Nanobody mutants against a putative ATP-binding protein

The target is a putative ATP-binding protein from Microbacteriaceae, or possibly one domain of it: MEIRIGIEHSAREITFESNQSAAEIETLLTDAFKSGVARFVDDRERVFLVNAEKITFLEIGEETQRRIGFVA

The starting nanobody, numbered sequentially along the chain: QVQLVESGGGVVQPGRSLRLSCAASGFTGFFLSSGWYRQAPGKQRELVASIKYVGGRTNYADSVKGRFTISRDNSKNTMYLQMNSLKPEDTAVYYCATNAFDLKTLRSYIHWGQGTQVTVSS

All structures and outcomes here come from computational prediction, and none has been measured in an assay.

1. What does Leu106→Met/Ser108→Gly do to the starting design, our first reference? In CDR3, Leu106 packs against target Ile60 and Ser108 against target Phe57, and they pair backbone to backbone with Ile60 and Leu58, respectively. Prediction: A loss, with no reliable binding pose. Glycine may loosen the paired strand, but its effect cannot be separated from methionine's.

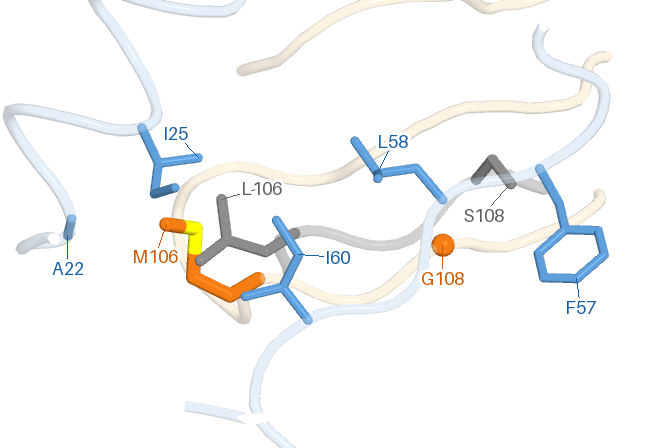
Leu106→Met/Ser108→Gly near target Phe57, Leu58 and Ile60, with old side chains gray, new ones orange and target residues blue. Here and below, any dashes link polar atoms that lie close in one sampled model; the discussion ignores those that don't recur across predictions.

2. How does Phe30→Ser/Arg107→Lys fare? Phe30 covers target helix residues Leu29, Thr30 and Phe33, while Arg107 touches target Glu59 and hydrogen-bonds to the Ile60 and Glu62 backbone. Prediction: The pair is harmful. Ser30 reaches only Phe33, and Lys107 adds target Thr64 but drops the Ile60 bond. Reduced hydrophobic cover on the helix is a plausible cause.

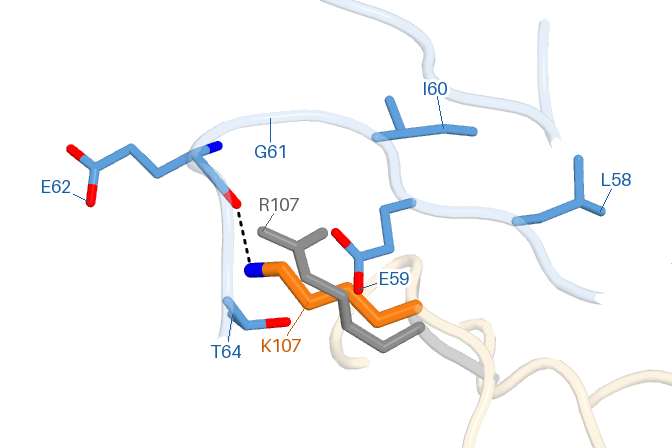
Arg107→Lys beside target Glu59, Ile60, Glu62 and Thr64.

3. What about Phe31→Val/Leu32→Ile in CDR1? Both original residues graze target Phe33, and Leu32 also brushes target Ile55, Thr56 and Phe57. Prediction: A loss. Ile32 settles against Thr56. Binder Lys52 trades its salt bridge with target Glu8 for a bond to the Ile55 backbone, and binder Arg107 trades its bonds to the target backbone for a Glu59 salt bridge. These shifts suggest a less favorable seating.

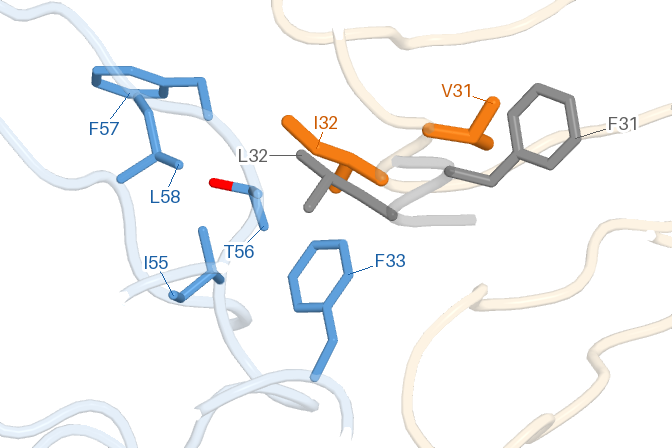
Phe31→Val/Leu32→Ile with target Phe33, Ile55, Thr56 and Phe57.

4. What follows from Val54→Leu in CDR2, where valine nestles against target Phe33, Ala52 and Glu53? Prediction: This mutation is harmful. Leucine keeps Phe33 and Ala52 but leaves Glu53, and binder Arg107 loses its bond to target Ile60. The site may suit a more compact hydrophobic side chain.

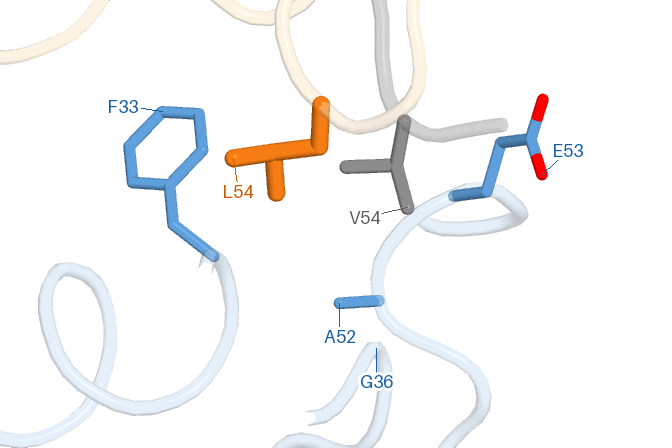
Val54→Leu next to target Phe33, Ala52 and Glu53.

5. What is the effect of Lys52→Ala? This CDR2 lysine forms a salt bridge with target Glu8 and rests against target Glu53. Prediction: A loss, and the nanobody's placement becomes uncertain. Alanine has neither the charge nor the reach to engage these acidic residues, which probably explains the result.

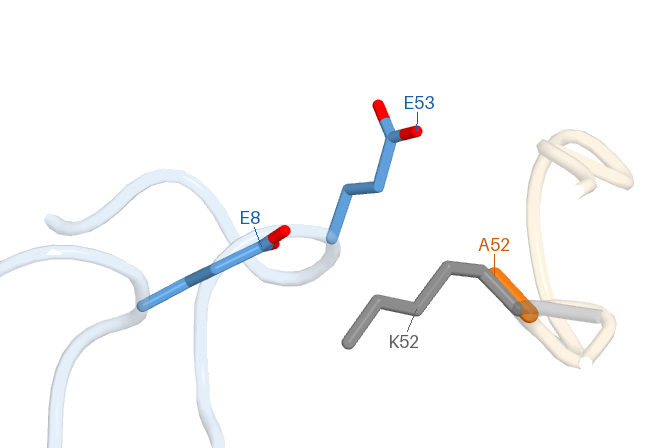
Lys52→Ala laid onto the reference pose, near target Glu8 and Glu53.

6. How does Phe31→Ile/Lys52→Asn compare with the reference, where Phe31 skims target Phe33 and Lys52 engages target Glu8 and Glu53? Prediction: The combination is harmful, and no dependable pose emerges. Neutral asparagine cannot form the salt bridge, so lost charge would fit the alanine result, although two positions change here.

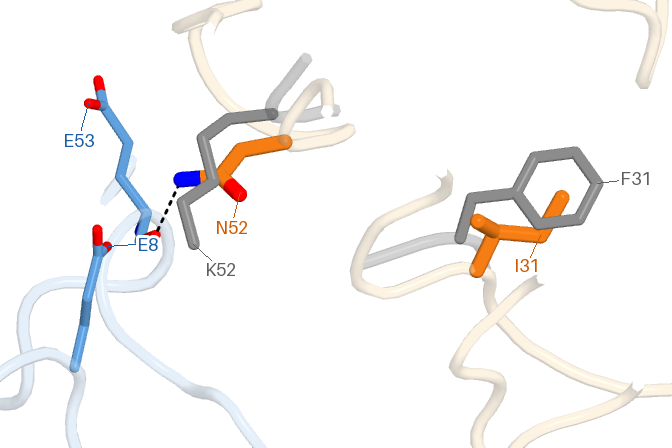
Phe31→Ile/Lys52→Asn, with target Glu8 and Glu53.

7. What comes of Tyr53→Phe/Arg107→Asn? Tyr53 leans on target Phe33, and Arg107 meets target Glu59 and the Ile60 and Glu62 backbone. Prediction: A loss. Phe53 has no stable contact, and Asn107 keeps Glu59 without the hydrogen bonds, although binder Ser108 gains packing against target Leu58. Either mutation could be responsible.

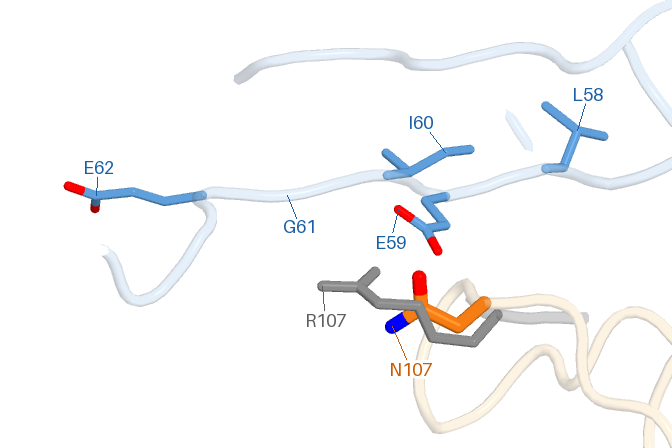
Arg107→Asn alongside target Glu59, Ile60 and Glu62.

8. What if Val54→Lys replaces the valine lying against target Phe33, Ala52 and Glu53? Prediction: A large loss, leaving no trustworthy pose. Despite the nearby glutamate, a long, charged side chain seems poorly suited to this close, largely nonpolar contact.

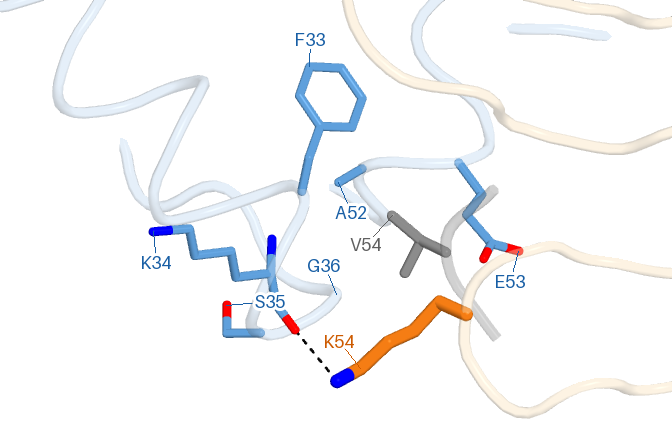
Val54→Lys near target Phe33, Gly36, Ala52 and Glu53.

9. How does Arg57→Leu turn out? This CDR2 arginine makes salt bridges with target Glu8 and Glu53, close to the like charge of target Lys54. Prediction: It is very harmful, and the complex cannot be modelled reliably. Losing the salt bridges apparently outweighs any relief from repulsion.

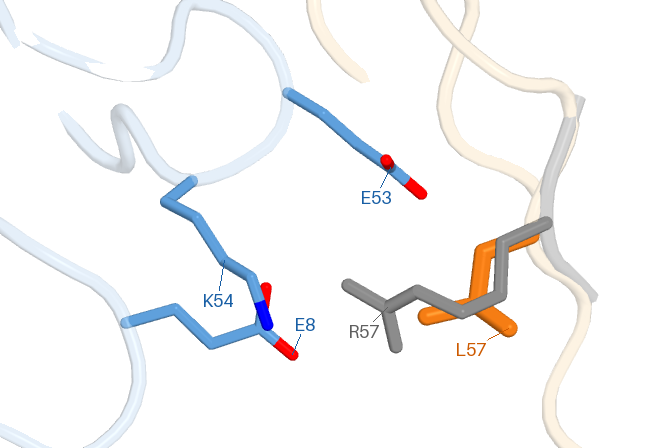
Arg57→Leu laid onto the reference pose, by target Glu8, Glu53 and Lys54.

10. What does Ser108→Asn change, given that serine touches target Phe57 and hydrogen-bonds to the target's Leu58 backbone? Prediction: A loss. Asparagine still meets both residues, but the backbone-to-backbone pairing disappears, and binder Arg107 lets go of target Glu59 and Glu62. Asparagine may distort this stretch of strand.

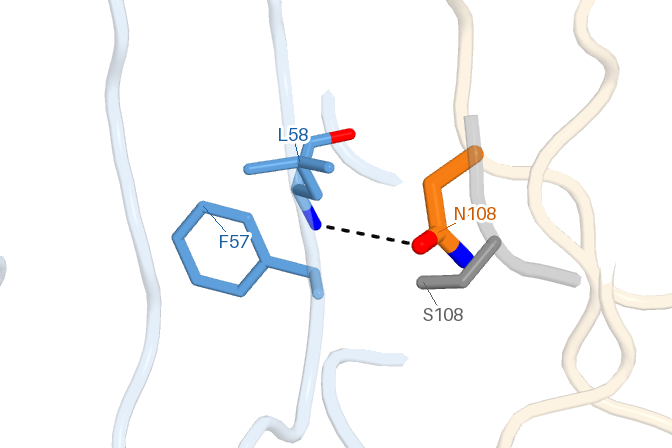
Ser108→Asn opposite target Phe57 and Leu58.

11. What happens with Arg107→Lys/Ser108→Thr? Arg107 contacts target Glu59, Ile60 and Glu62, and Ser108 contacts target Phe57 and Leu58. Prediction: The pair is helpful, and this mutant becomes the reference. Thr108 preserves serine's contacts. Lys107 keeps Glu59, loses the bonds to the target backbone and approaches positively charged target Arg4, while binder Phe30 gains target Glu26. Threonine's preference for strands may contribute, but neither mutation is tested alone.

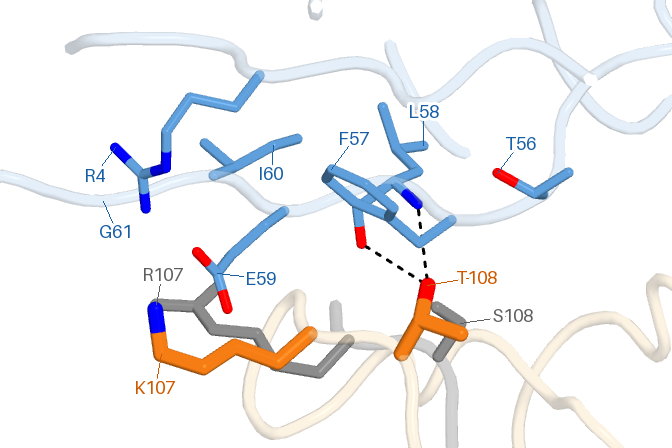
Arg107→Lys/Ser108→Thr with target Arg4, Phe57, Leu58 and Glu59.

12. How does the new reference respond to Arg57→Phe? Here arginine bridges to target Glu8 and Glu53, also packing against the latter, near target Lys54. Prediction: A large loss. Phenylalanine retains only the Glu53 packing. Binder Ser33 picks up target Phe70, and binder Lys107 picks up target Ile60 and Thr64, yet these apparently cannot replace the salt bridges.

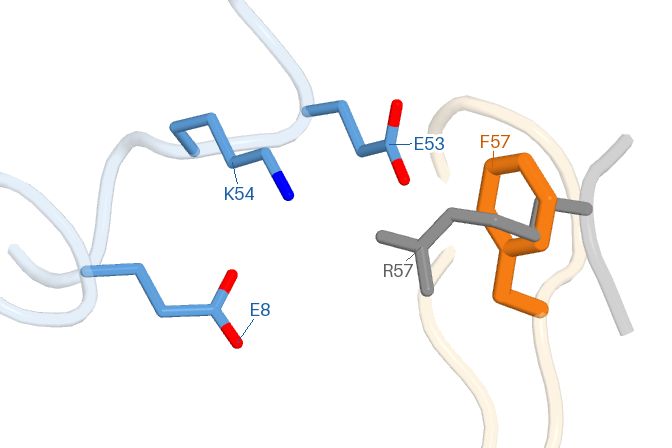
Arg57→Phe facing target Glu8, Glu53 and Lys54.

13. What results from Leu32→Gly/Leu106→Glu? Leu32 now rests on target Phe57, while Leu106 packs and pairs backbones with target Ile60. Prediction: Together they are very harmful, with no settled pose. Glycine removes a hydrophobic side chain and glutamate brings charge to a nonpolar contact, so both could contribute.

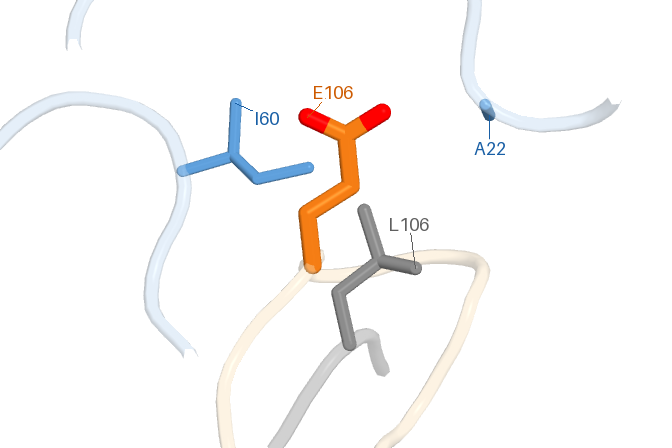
Leu106→Glu beside target Ala22 and Ile60.

14. And Leu32→Ala/Lys107→Gly, where Leu32 meets target Phe57 and Lys107 lies against target Glu59, near Arg4? Prediction: A large loss, and the binding geometry is unresolved. Reduced packing in CDR1, a more flexible CDR3, or both may be to blame.

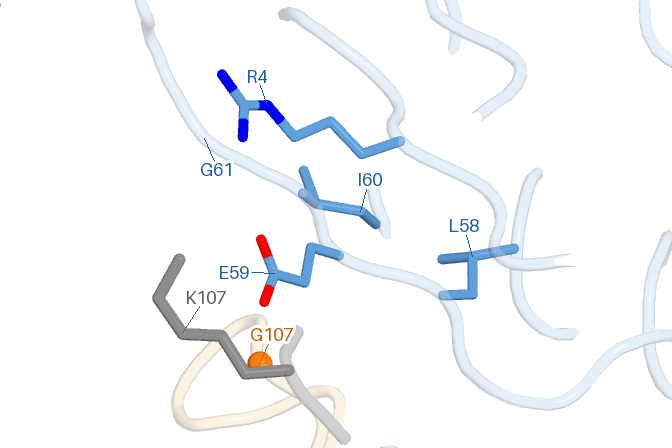
Lys107→Gly near target Arg4, Glu59 and Ile60.

15. What does Phe31→Ile do alone, at a position that currently has no consistent target contact? Prediction: A gain, carried forward into the reference. Ile31 only grazes target Phe33, and binder Lys107 gains a hydrogen bond to the target's Ile60 backbone. Isoleucine's own contacts do not explain the result, so the effect may be indirect.

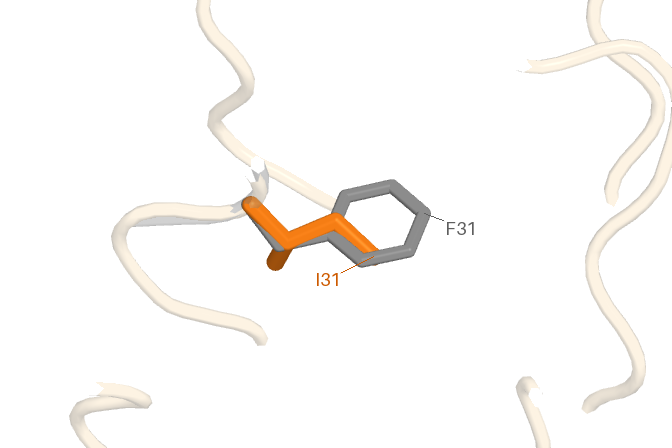
Phe31→Ile, with no target residue near enough to draw.

16. How does Leu103→His/Thr108→Phe perform? Leu103 lies against target Glu26, and Thr108 touches target Phe57 while pairing with Leu58. Prediction: The double mutation is very harmful, and no reliable pose remains. A bulky ring at 108 might crowd the paired strands, though histidine could also disturb the helix contact.

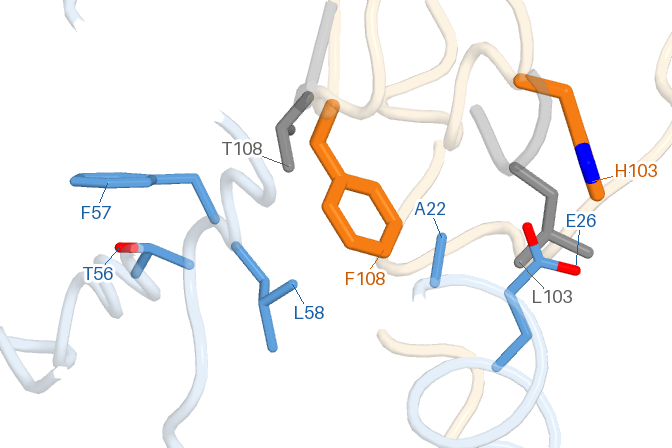
Leu103→His/Thr108→Phe with target Glu26, Phe57 and Leu58.

17. What about Leu106→Gln, where leucine touches target Ala22 and Ile60 and pairs with the Ile60 backbone? Prediction: It is harmless but brings no gain, so the reference keeps leucine. Glutamine gives up Ala22 while preserving both interactions with Ile60, which suggests that the Ala22 contact is dispensable.

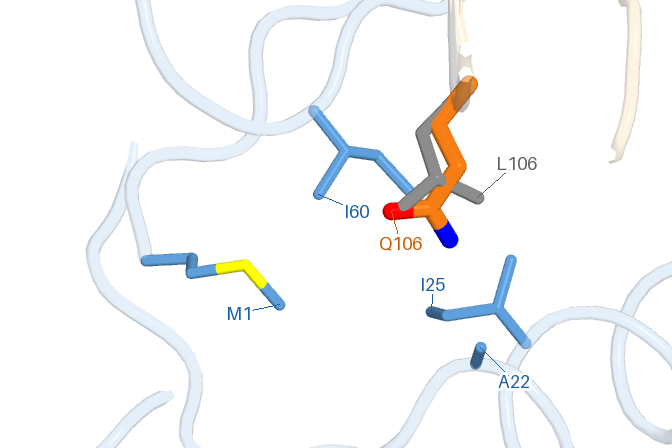
Leu106→Gln next to target Ala22, Ile25 and Ile60.

18. What is the effect of Leu32→Phe, where leucine now only brushes target Ile55, Thr56 and Phe57? Prediction: The mutation is helpful and joins the reference. Phe32 packs against target Phe33, Ile55, Phe57 and Leu58. The larger ring probably fills hydrophobic space between the target's helix and strand.

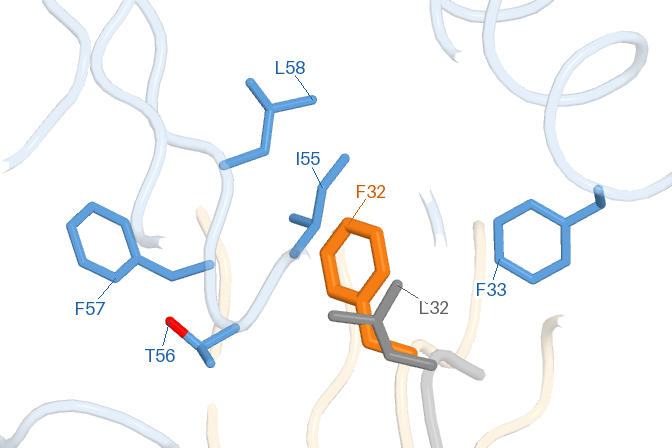
Leu32→Phe among target Phe33, Ile55, Phe57 and Leu58.

The best design overall carries Phe31→Ile/Leu32→Phe/Arg107→Lys/Ser108→Thr. It shows a large predicted gain over the start, and its interface is modelled with confidence.

Its sequence: QVQLVESGGGVVQPGRSLRLSCAASGFTGFIFSSGWYRQAPGKQRELVASIKYVGGRTNYADSVKGRFTISRDNSKNTMYLQMNSLKPEDTAVYYCATNAFDLKTLKTYIHWGQGTQVTVSS

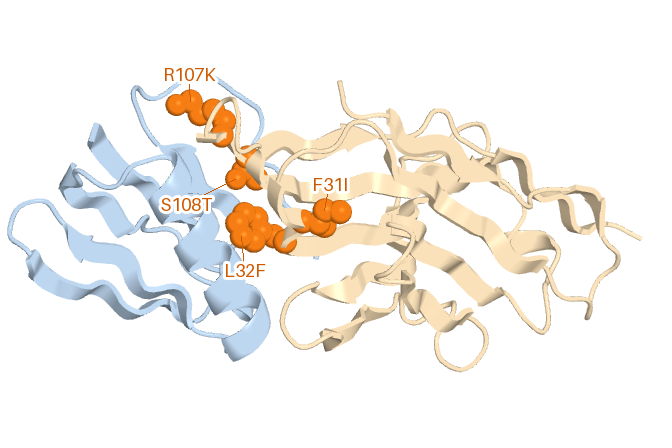
The final complex, with the target pale blue, the binder pale orange and side chains that differ from the start as orange spheres.

What does this target want from a binder? The predictions favor hydrophobic cover over its helix and neighboring strand. Binder Phe30, Phe101 and Leu103 together cover target Ile25, Glu26, Leu29, Thr30 and Phe33, while an aromatic ring at binder position 32 reaches from Phe33 to Phe57 and Leu58. Compact valine is preferred at binder position 54, and isoleucine at 31 despite its minimal contact.

They also favor long, positive side chains at binder positions 52 and 57, facing target Glu8 and Glu53. In CDR3, positions 106 and 108 pair with the backbone of target Ile60 and Leu58. Leucine or glutamine serves at 106, and Lys107 and Thr108 are favored as a pair.

The predictions argue against removing either CDR2 positive charge, lengthening binder Val54 to leucine or especially lysine, and placing asparagine at 108. Small residues at binder positions 30 and 32, glycine at 107 or 108, glutamate at 106 and phenylalanine at 108 also look unfavorable, though each appears only alongside another mutation.